Scientist: The target is the ribosome-associated translation inhibitor RaiA: MAIQIHAKGLTLLDEEKAHAQEKAERILHLSKNAESNESVKVKFEIDKEQGEDKQHQFTCTITLDLPGKVLRAESHNSGVYSAIDDASKKMKAQFQKEKGKGKHM

The starting antibody Fv, numbered sequentially along its heavy (H:) and light (L:) chains, is: VH: EVQLQQSGPELVKPGASVKISCKASGYTFTYDSINWVKQSHGKNLEWIGLISLGNGVTRYNQKFKGKATLTVDKSSRTAYMELLSLTSEDSAVYYCARARGPPGRLLVWGAGTTVTVSS VL: DIQMTQTTSSLSASLGDRVTISCRASQDVSDYLHWYQQKPDGTVNLLIFYADELQSGVPSRFSGSGSGTDYSLTISNLEQEDIATYFCQQLNSFPYTFGGGTKLEIK

This is the structural model for those sequences.
């Protein structure tokens, strides 16, 4: 409901789903601590790309729905776990930058 | 504590099939996968593939597609690997190993099942 | 497939020595690299996960290092029980591949 994990081009293993779930829960926790009682949603989309580029075969896209704005981060890697981890790092960085804009530069 | 009990040694003829079992004992079944590893000549390790114990999803090393088939029986907490059309090149020790947590750490290994293919 | 190379297939050392076992990947594995110990009786133990994290219950004389394509396992203060074959394995990309192993013997 607040966390959605979707895949295209592959069926995720339970351990891959659990890894994405854990990362999503940490992002949601940070966002809810910063947003008082408002609905916050996070979606992970893991896609296996068609083609021969094995180093960028997997894409993880994270969408963070905040009150009044949407943040989006994306990664391309050769493995599912590294795609999830890189996108998660990018999303955390974007969220912290957006939070700093609301107070000062 | 998780333990893996593998079926006993198999002596089989070329062209036959064999089905090796790997029974998991322990508490939680939902996030684990069973990985299968071939050890040739007492040294070389090759990852065959895995099966998720929760949803039955499989991933295979392309080298073993058509040779190995991975299944799971959730009610008996047992994973199986069937090896088809055996040749002398299939003679090896076959391990199952339970991966827990992401990424899949092969934390618990079975004792291995020796398969000997002889004419 | 990512190939994992352990160039040293066999290594002899004395009790109390420090030894280092190398593992090289054919492409970046982003620290998704584990080290296993296979005892002479066939028992396999996980030693190090994520390149440098020590598995619970493993003696602190074992350590891992490296990044990208180059990884190492170091055993300090070598003990008799460390007689084994050591394998690296990458888990960045399917198929998960192993190094060829390094057999450690005590002189």
């Amino acid at each position: 409901m607040a966390i959605q994990i979707h895949a295209k081009g592959l069926t995720l293993l339970d351990e891959e789903k659990a890894h994405a779930q854990e990362k999503a829960e940490r992002i949601l926790h940070l966002s809810k601590n910063a947003e008082s009682n408002e609905s916050v949603k996070v979606k992970f989309e893991i896609d296996k790309e068609q083609g021969e580029d094995k180093q960028h075969q997997f894409t993880c896209t994270i969408t963070l729905d905040l009150p009044g704005k949407v943040l989006r981060a994306e990664s391309h890697n050769s493995g599912v776990y590294s795609a999830i981890d890189d996108a998660s790092k990018k999303m955390k960085a974007q969220f912290q930058k957006e939070k700093g804009k609301g107070k000062h530069m | 504590e998780v333990q893996l009990q593998q079926s006993g040694p198999e002596l089989v003829k070329p062209g036959a099939s064999v089905k090796i079992s790997c029974k998991a004992s322990g508490y939680t079944f939902t996030y684990d996968s069973i990985n299968w590893v071939k050890q040739s000549h007492g040294k070389n390790l090759e990852w065959i593939g895995l099966i998720s114990l929760g949803n039955g999803v499989t991933r295979y090393n392309q080298k073993f597609k058509g040779k190995a088939t991975l299944t799971v029986d959730k009610s008996s907490r047992t994973a199986y690997m069937e090896l088809l059309s055996l040749t002398s090149e299939d003679s090896a020790v076959y391990y199952c190993a339970r991966a827990r947590g992401p990424p899949g750490r092969l934390l618990v290994w079975g004792a291995g099942t020796t398969v000997t293919v002889s004419s | 497939d990512i190939q994992m190379t352990q160039t040293t297939s066999s290594l002899s050392a004395s009790l109390g020595d420090r030894v280092t076992i190398s593992c090289r990947a054919s492409q970046d594995v982003s620290d998704y690299l584990h080290w296993y110990q296979q005892k002479p009786d066939g028992t396999v133990n996980l030693l190090i996960f994520y390149a440098d994290e020590l598995q619970s219950g493993v003696p602190s004389r074992f350590s891992g290092s490296g990044s990208g394509t180059d990884y190492s396992l170091t055993i300090s203060n070598l003990e008799q029980e460390d007689i084994a074959t050591y394998f690296c394995q990458q888990l960045n990309s399917f198929p998960y591949t192993f190094g060829g192993g390094t057999k450690l013997e005590i002189k």

Colleague: All structures and effects here come from comparing computed models, not from measurement.

Scientist: In CDR-H2, H:L50 rests against the target's L13. How does predicted affinity change with H:L50D?

Colleague: It falls steeply, and the model finds no reliable pose. Aspartate probably puts a charge where the target's loop leucine needs a hydrophobic partner.

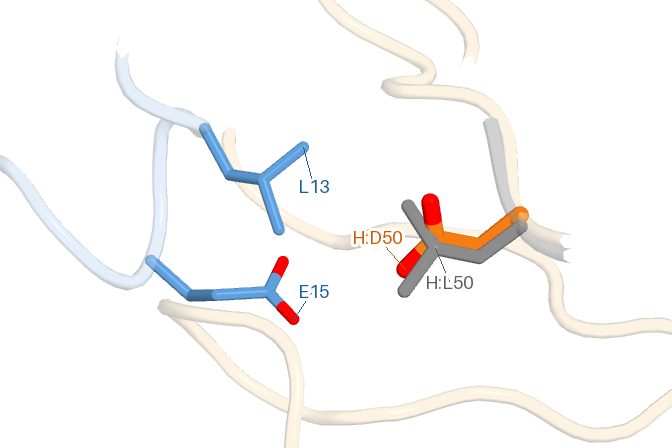
H:L50D, overlaid on the earlier pose near L13 and E15, with the old side chain gray, the new one orange and target residues blue. Each close-up shows one of several predicted models, with close polar atoms joined by dashes; the text goes by what most predictions agree on, which may be fewer bonds.

Scientist: H:S33 in CDR-H1 hydrogen-bonds to E15 on a target helix. Is H:S33R predicted to bind more strongly than the starting design?

Colleague: No, far more weakly, with no convincing placement. Arginine complements glutamate in charge, but is probably too long for the space serine fills.

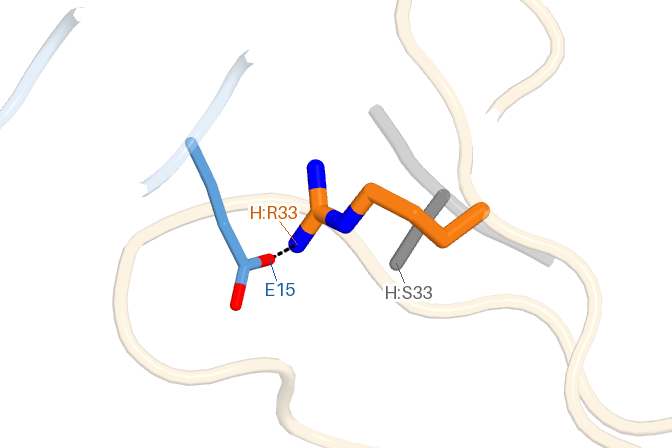
H:S33R beside the target's E15.

Scientist: H:R100 in CDR-H3 has no lasting contact with the target. What is the predicted effect of H:R100S?

Colleague: Negligible. Serine makes no lasting contact either. Packing slips between H:N55 and D14 and between H:P102 and Y81, apparently at little cost. The starting design stays.

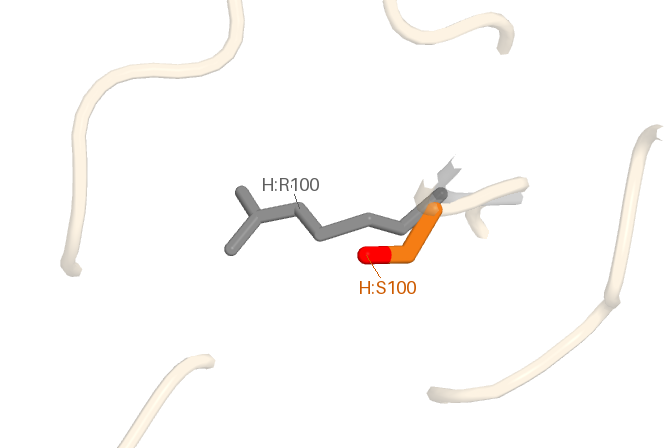
H:R100S, with no target residue close enough to draw.

Scientist: H:Y31 lies against the target's D14 and A18, and H:P103 against Y81. With H:Y31L+H:P103E as the only difference, would predicted binding stay the same?

Colleague: No, it would drop sharply, and the pose becomes uncertain. Losing either ring could cost packing against a target helix, but this mutant cannot separate the replacements.

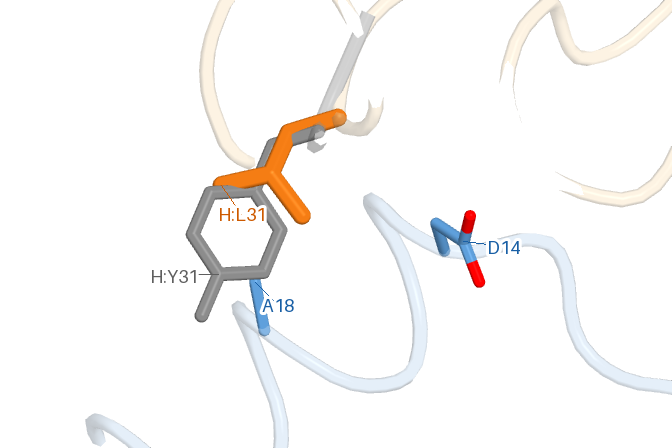
The H:Y31L replacement near the target's D14 and A18.

Scientist: H:R59 in CDR-H2 hydrogen-bonds to the target's T11 backbone, packs against L13 and forms a salt bridge with E16. What does H:R59G do to the interaction?

Colleague: It loosens it in the prediction, leaving no dependable pose. Glycine presumably cannot replace either arginine's charged tip or its hydrophobic stem.

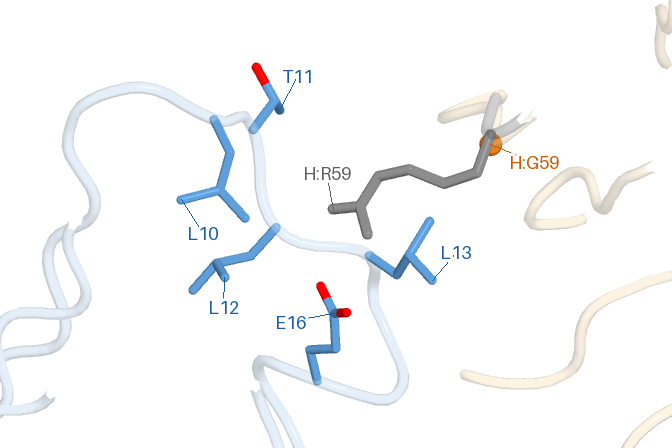
H:R59G, overlaid on the earlier pose beside target residues L10 to L13 and E16.

Scientist: L:S93 in CDR-L3 hydrogen-bonds to both backbone and side chain of the target's S78. Where does L:S93R stand against the starting design?

Colleague: Behind it in predicted binding, and without a trustworthy pose. A short hydroxyl seems to suit this close approach to the target's loop, which arginine may overshoot.

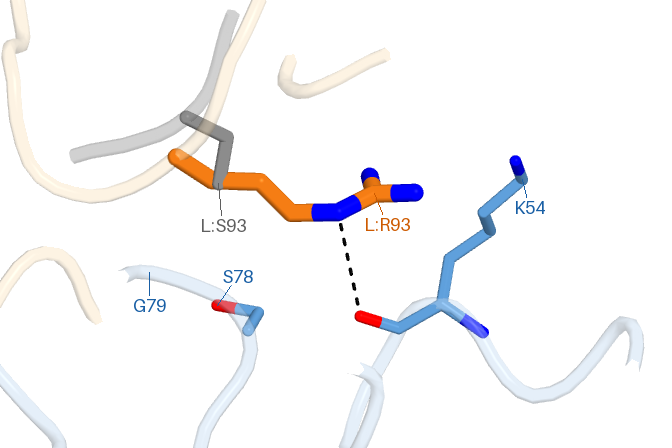
L:S93R near the target's K54, S78 and G79.

Scientist: H:S52 in CDR-H2 only grazes the target's L13 and D14. What happens to predicted affinity with H:S52N?

Colleague: It falls a long way, and the model cannot place the antibody with confidence. Serine's faint contacts don't explain that, though there may be no room for anything larger.

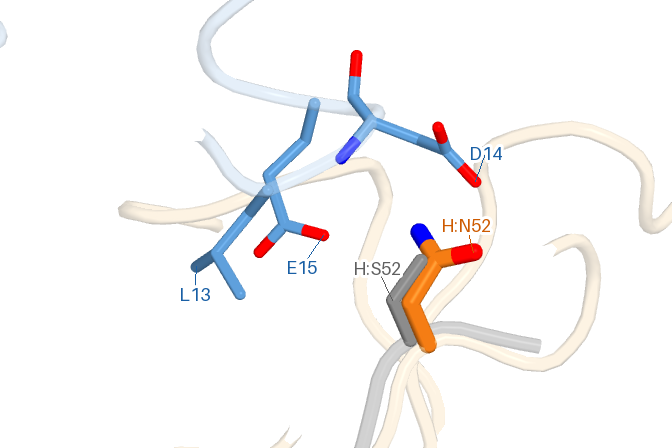
H:S52N, overlaid on the earlier pose beside L13, D14 and E15.

Scientist: L:N92 in CDR-L3 hydrogen-bonds to the target's S78 and S82. Is L:N92Q a stronger binder?

Colleague: Yes, stronger by prediction. Glutamine keeps those bonds and adds one to N77 on a target strand, probably because the extra methylene lets the same amide reach farther. This becomes the best design so far.

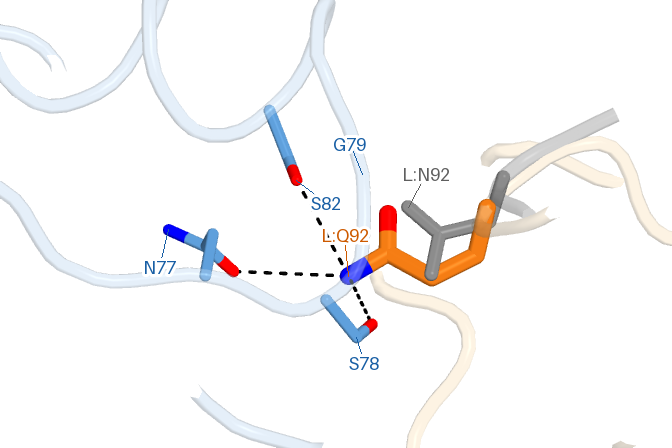
L:N92Q among the target's N77, S78, G79 and S82.

Scientist: On that background, H:S52 brushes L13 and D14, and L:Q92 bonds to N77, S78 and S82. What is predicted for H:S52E+L:Q92L?

Colleague: Decline, a large one, with no reliable pose. Glutamate brings bulk and negative charge near the target's D14, while leucine cannot make the amide's hydrogen bonds. Either could be responsible.

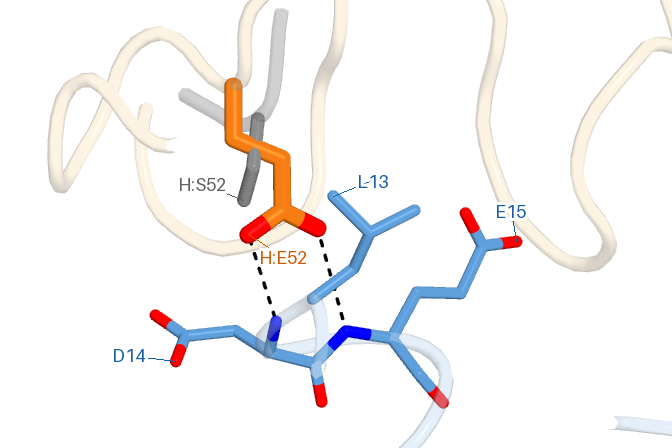
The H:S52E replacement near the target's L13, D14 and E15.

Scientist: L:S30 in CDR-L1 has no persistent target contact. If L:S30Y were the only change to the best design so far, would predicted binding stay the same?

Colleague: No, it would increase. Tyrosine lies against the target's N77 and S82, apparently covering surface that serine cannot reach. L:S93 gains a bond to the S78 backbone, although H:N55 loses packing and a hydrogen bond with D14. L:S30Y is carried forward alongside L:N92Q.

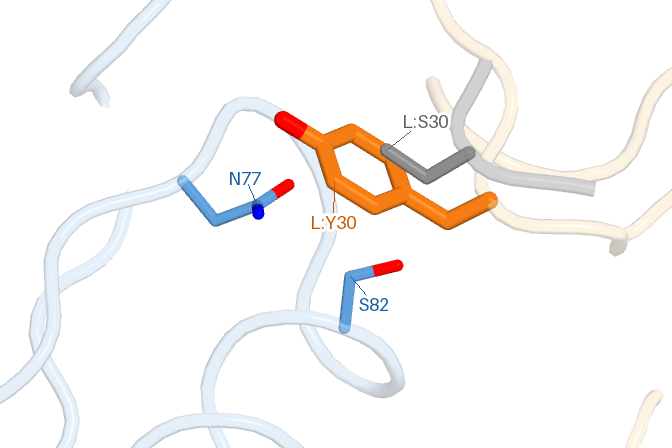
L:S30Y beside the target's N77 and S82.

Scientist: With L:Y30 resting on N77 and S82, what does L:Y30H do to the interaction?

Colleague: Nothing notable; the predicted interaction holds. Histidine packs only against S82, while H:N55 recovers a hydrogen bond to D14. A smaller aromatic ring seems adequate, but tyrosine stays.

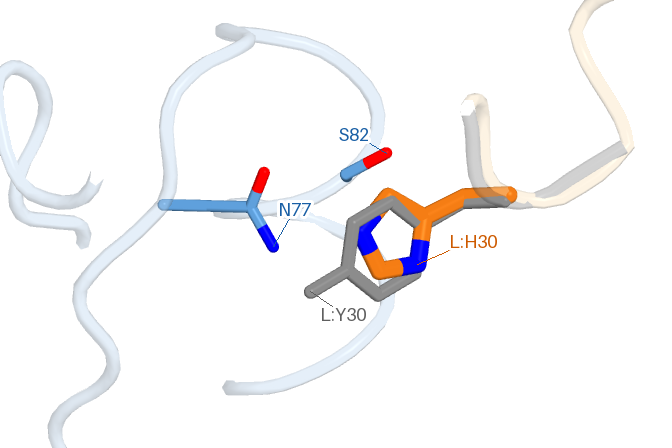
L:Y30H beside the target's N77 and S82.

Scientist: Neither H:D32 in CDR-H1 nor H:R100 touches the target consistently. Where does H:D32N+H:R100Y stand against the best design so far?

Colleague: Ahead in predicted binding, so both replacements are kept. H:N32 only skims the target's D14 and E15, and H:Y100 has no stable contact. However, H:P102 now packs against E22, and the H:G104 backbone hydrogen-bonds to Y81. Removing a negative charge near an acidic helix may help, or CDR-H3 may settle differently; neither replacement can be credited alone.

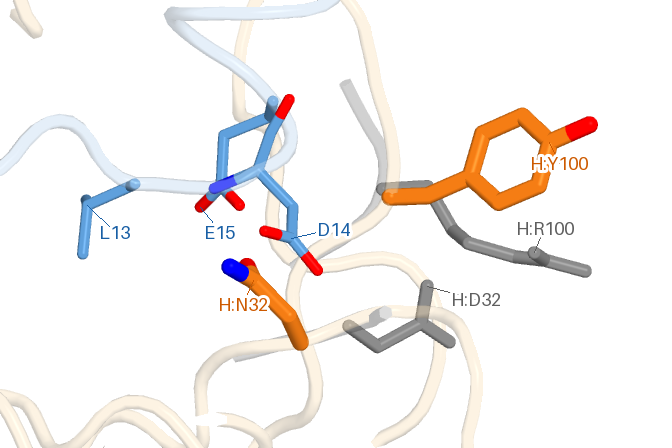
H:D32N+H:R100Y, with the target's L13, D14 and E15.

Scientist: H:T28 in CDR-H1 makes no regular contact with the target. How does predicted affinity respond to H:T28S?

Colleague: It holds steady. Serine also stays clear of the target, so the missing methyl probably matters little, although H:P102 loses its packing against E22. Threonine stays.

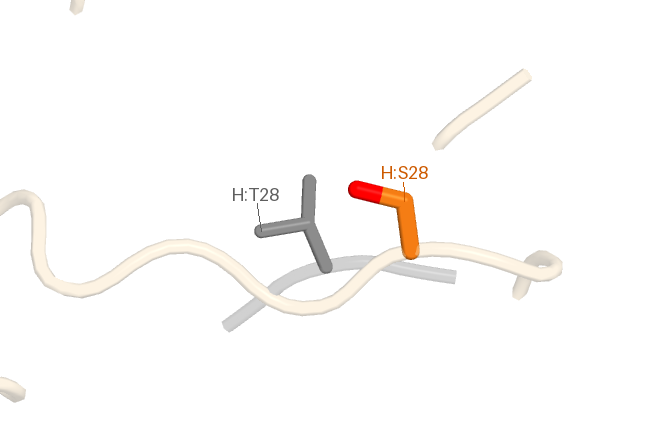
H:T28S, with no target residue near enough to show.

Scientist: H:P103 in CDR-H3 sits against the target's Y81. Is H:P103E, without the H:Y31L replacement, stronger than the best design so far?

Colleague: No, it is predicted to be much weaker. Glutamate hardly reaches Y81, and the H:G104 backbone bond to that tyrosine disappears. Proline probably supplies both a nonpolar face and a stiff loop. This replacement could account for the earlier paired loss, leaving the effect of H:Y31L unknown.

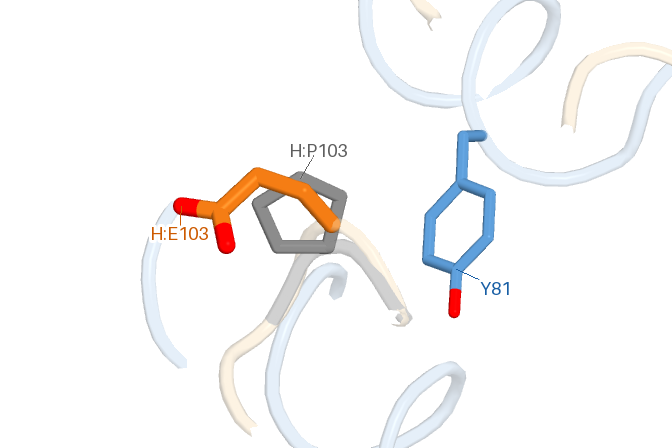
H:P103E beside the target's Y81.

Scientist: L:Y32 in CDR-L1 packs against the target's Y81 and hydrogen-bonds to D85. What is the predicted consequence of L:Y32W?

Colleague: Decline, and a steep one. Tryptophan still bonds to D85 and packs against H19, Y81 and D85. But H:P102 loses E22, H:G104 loses Y81 and L:Y30 loses N77. The larger ring seems to make its contacts by displacing its neighbors.

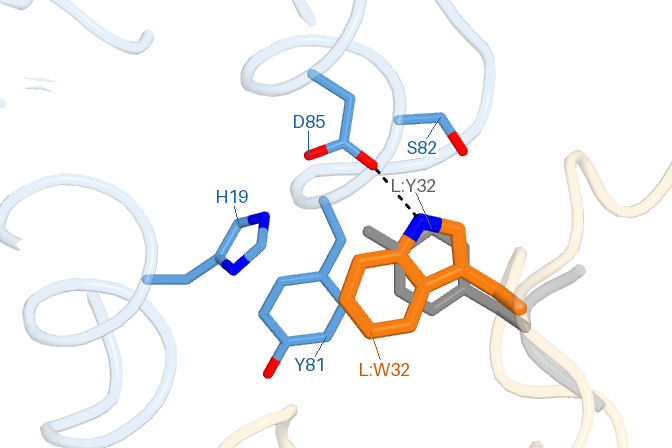
L:Y32W among the target's H19, Y81, S82 and D85.

Scientist: H:G101 in CDR-H3 has no sustained target contact. With H:G101V as the only difference, would predicted binding stay the same?

Colleague: No, it would decrease. Valine packs against the target's E15, and the H:S33 backbone gains a bond there, but H:P102 comes away from A18, H19 and E22. Glycine probably allows a loop shape that seats the proline on this helix.

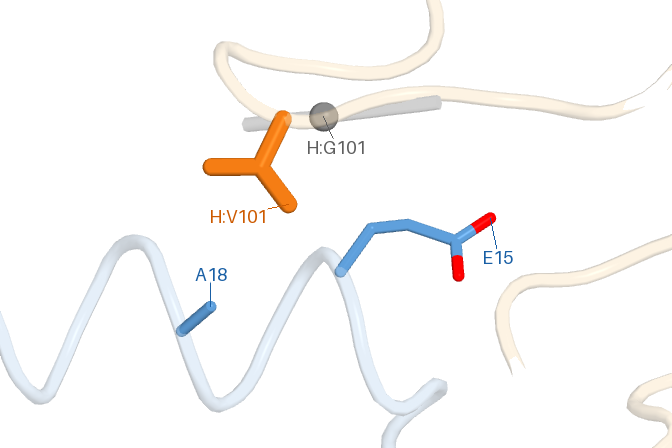
H:G101V near the target's E15 and A18.

Scientist: Back at L:Y30, which covers the target's N77 and S82, what does L:Y30L do to the interaction?

Colleague: It loosens it greatly in the prediction. Leucine scarcely meets either residue. H:P102 trades A18 and E22 for Y81, and H:G104 loses its bond, while new bonds from H:S52 and H:N55 to D14 evidently don't compensate. Since histidine is tolerated, a flat ring with a polar group probably suits this polar surface better than a branched hydrocarbon.

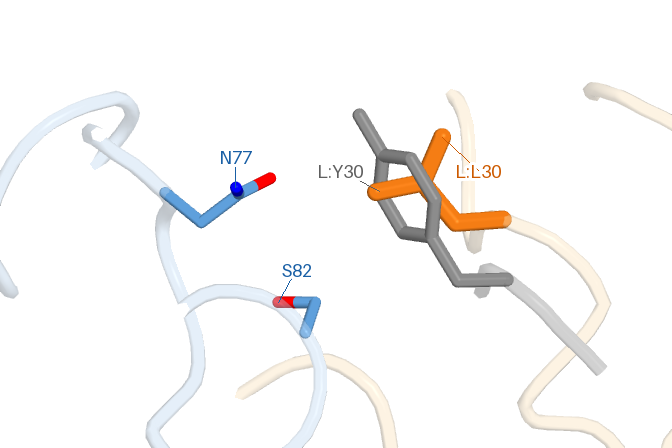
L:Y30L beside the target's N77 and S82.

Scientist: Which design is best overall?

Colleague: The one carrying H:D32N+H:R100Y+L:S30Y+L:N92Q, which has a confidently modelled interface and is predicted to bind far better than the start: VH: EVQLQQSGPELVKPGASVKISCKASGYTFTYNSINWVKQSHGKNLEWIGLISLGNGVTRYNQKFKGKATLTVDKSSRTAYMELLSLTSEDSAVYYCARAYGPPGRLLVWGAGTTVTVSS VL: DIQMTQTTSSLSASLGDRVTISCRASQDVYDYLHWYQQKPDGTVNLLIFYADELQSGVPSRFSGSGSGTDYSLTISNLEQEDIATYFCQQLQSFPYTFGGGTKLEIK

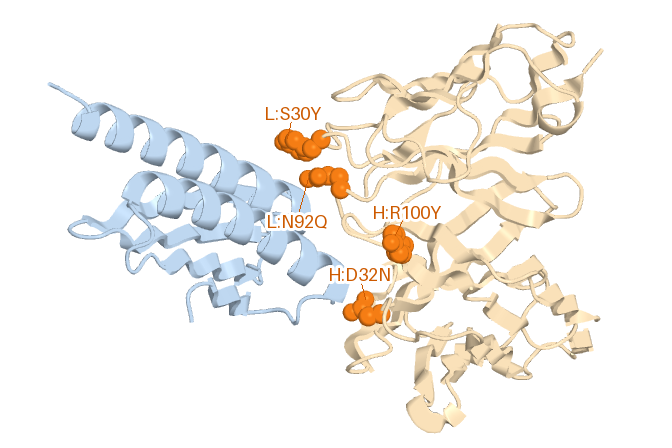
The whole final complex, with the target pale blue, the binder pale orange and side chains that differ from the start as orange spheres.

Scientist: What does this target want from a binder?

Colleague: Along the target's T11 to E16, the predictions favor hydrophobic H:L50 against L13, with H:V57 on T11, and a long, positive H:R59 reaching E16. They also favor small serines, H:S33 bonding to E15 and H:S52 beside D14.

Across the helices, they favor flexible H:G101 followed by prolines: H:P102 on A18, H19 and E22, and H:P103 on Y81, which also bonds to the H:G104 backbone. H:N32 and H:Y100 are supported only as a pair.

On the light chain, they favor tyrosine at L:32 for Y81 and D85, tyrosine or histidine at L:30, glutamine at L:92 for N77, S78 and S82, and serine at L:93. L:Q27 also bonds to Q55, though no mutant probes it.

They argue against acidic side chains facing L13 or Y81, stripping away H:R59, leucine at L:30, and added bulk at H:33, H:52, H:101, L:32 or L:93. A new contact appears to pay only if the surrounding interface, especially CDR-H3, stays seated.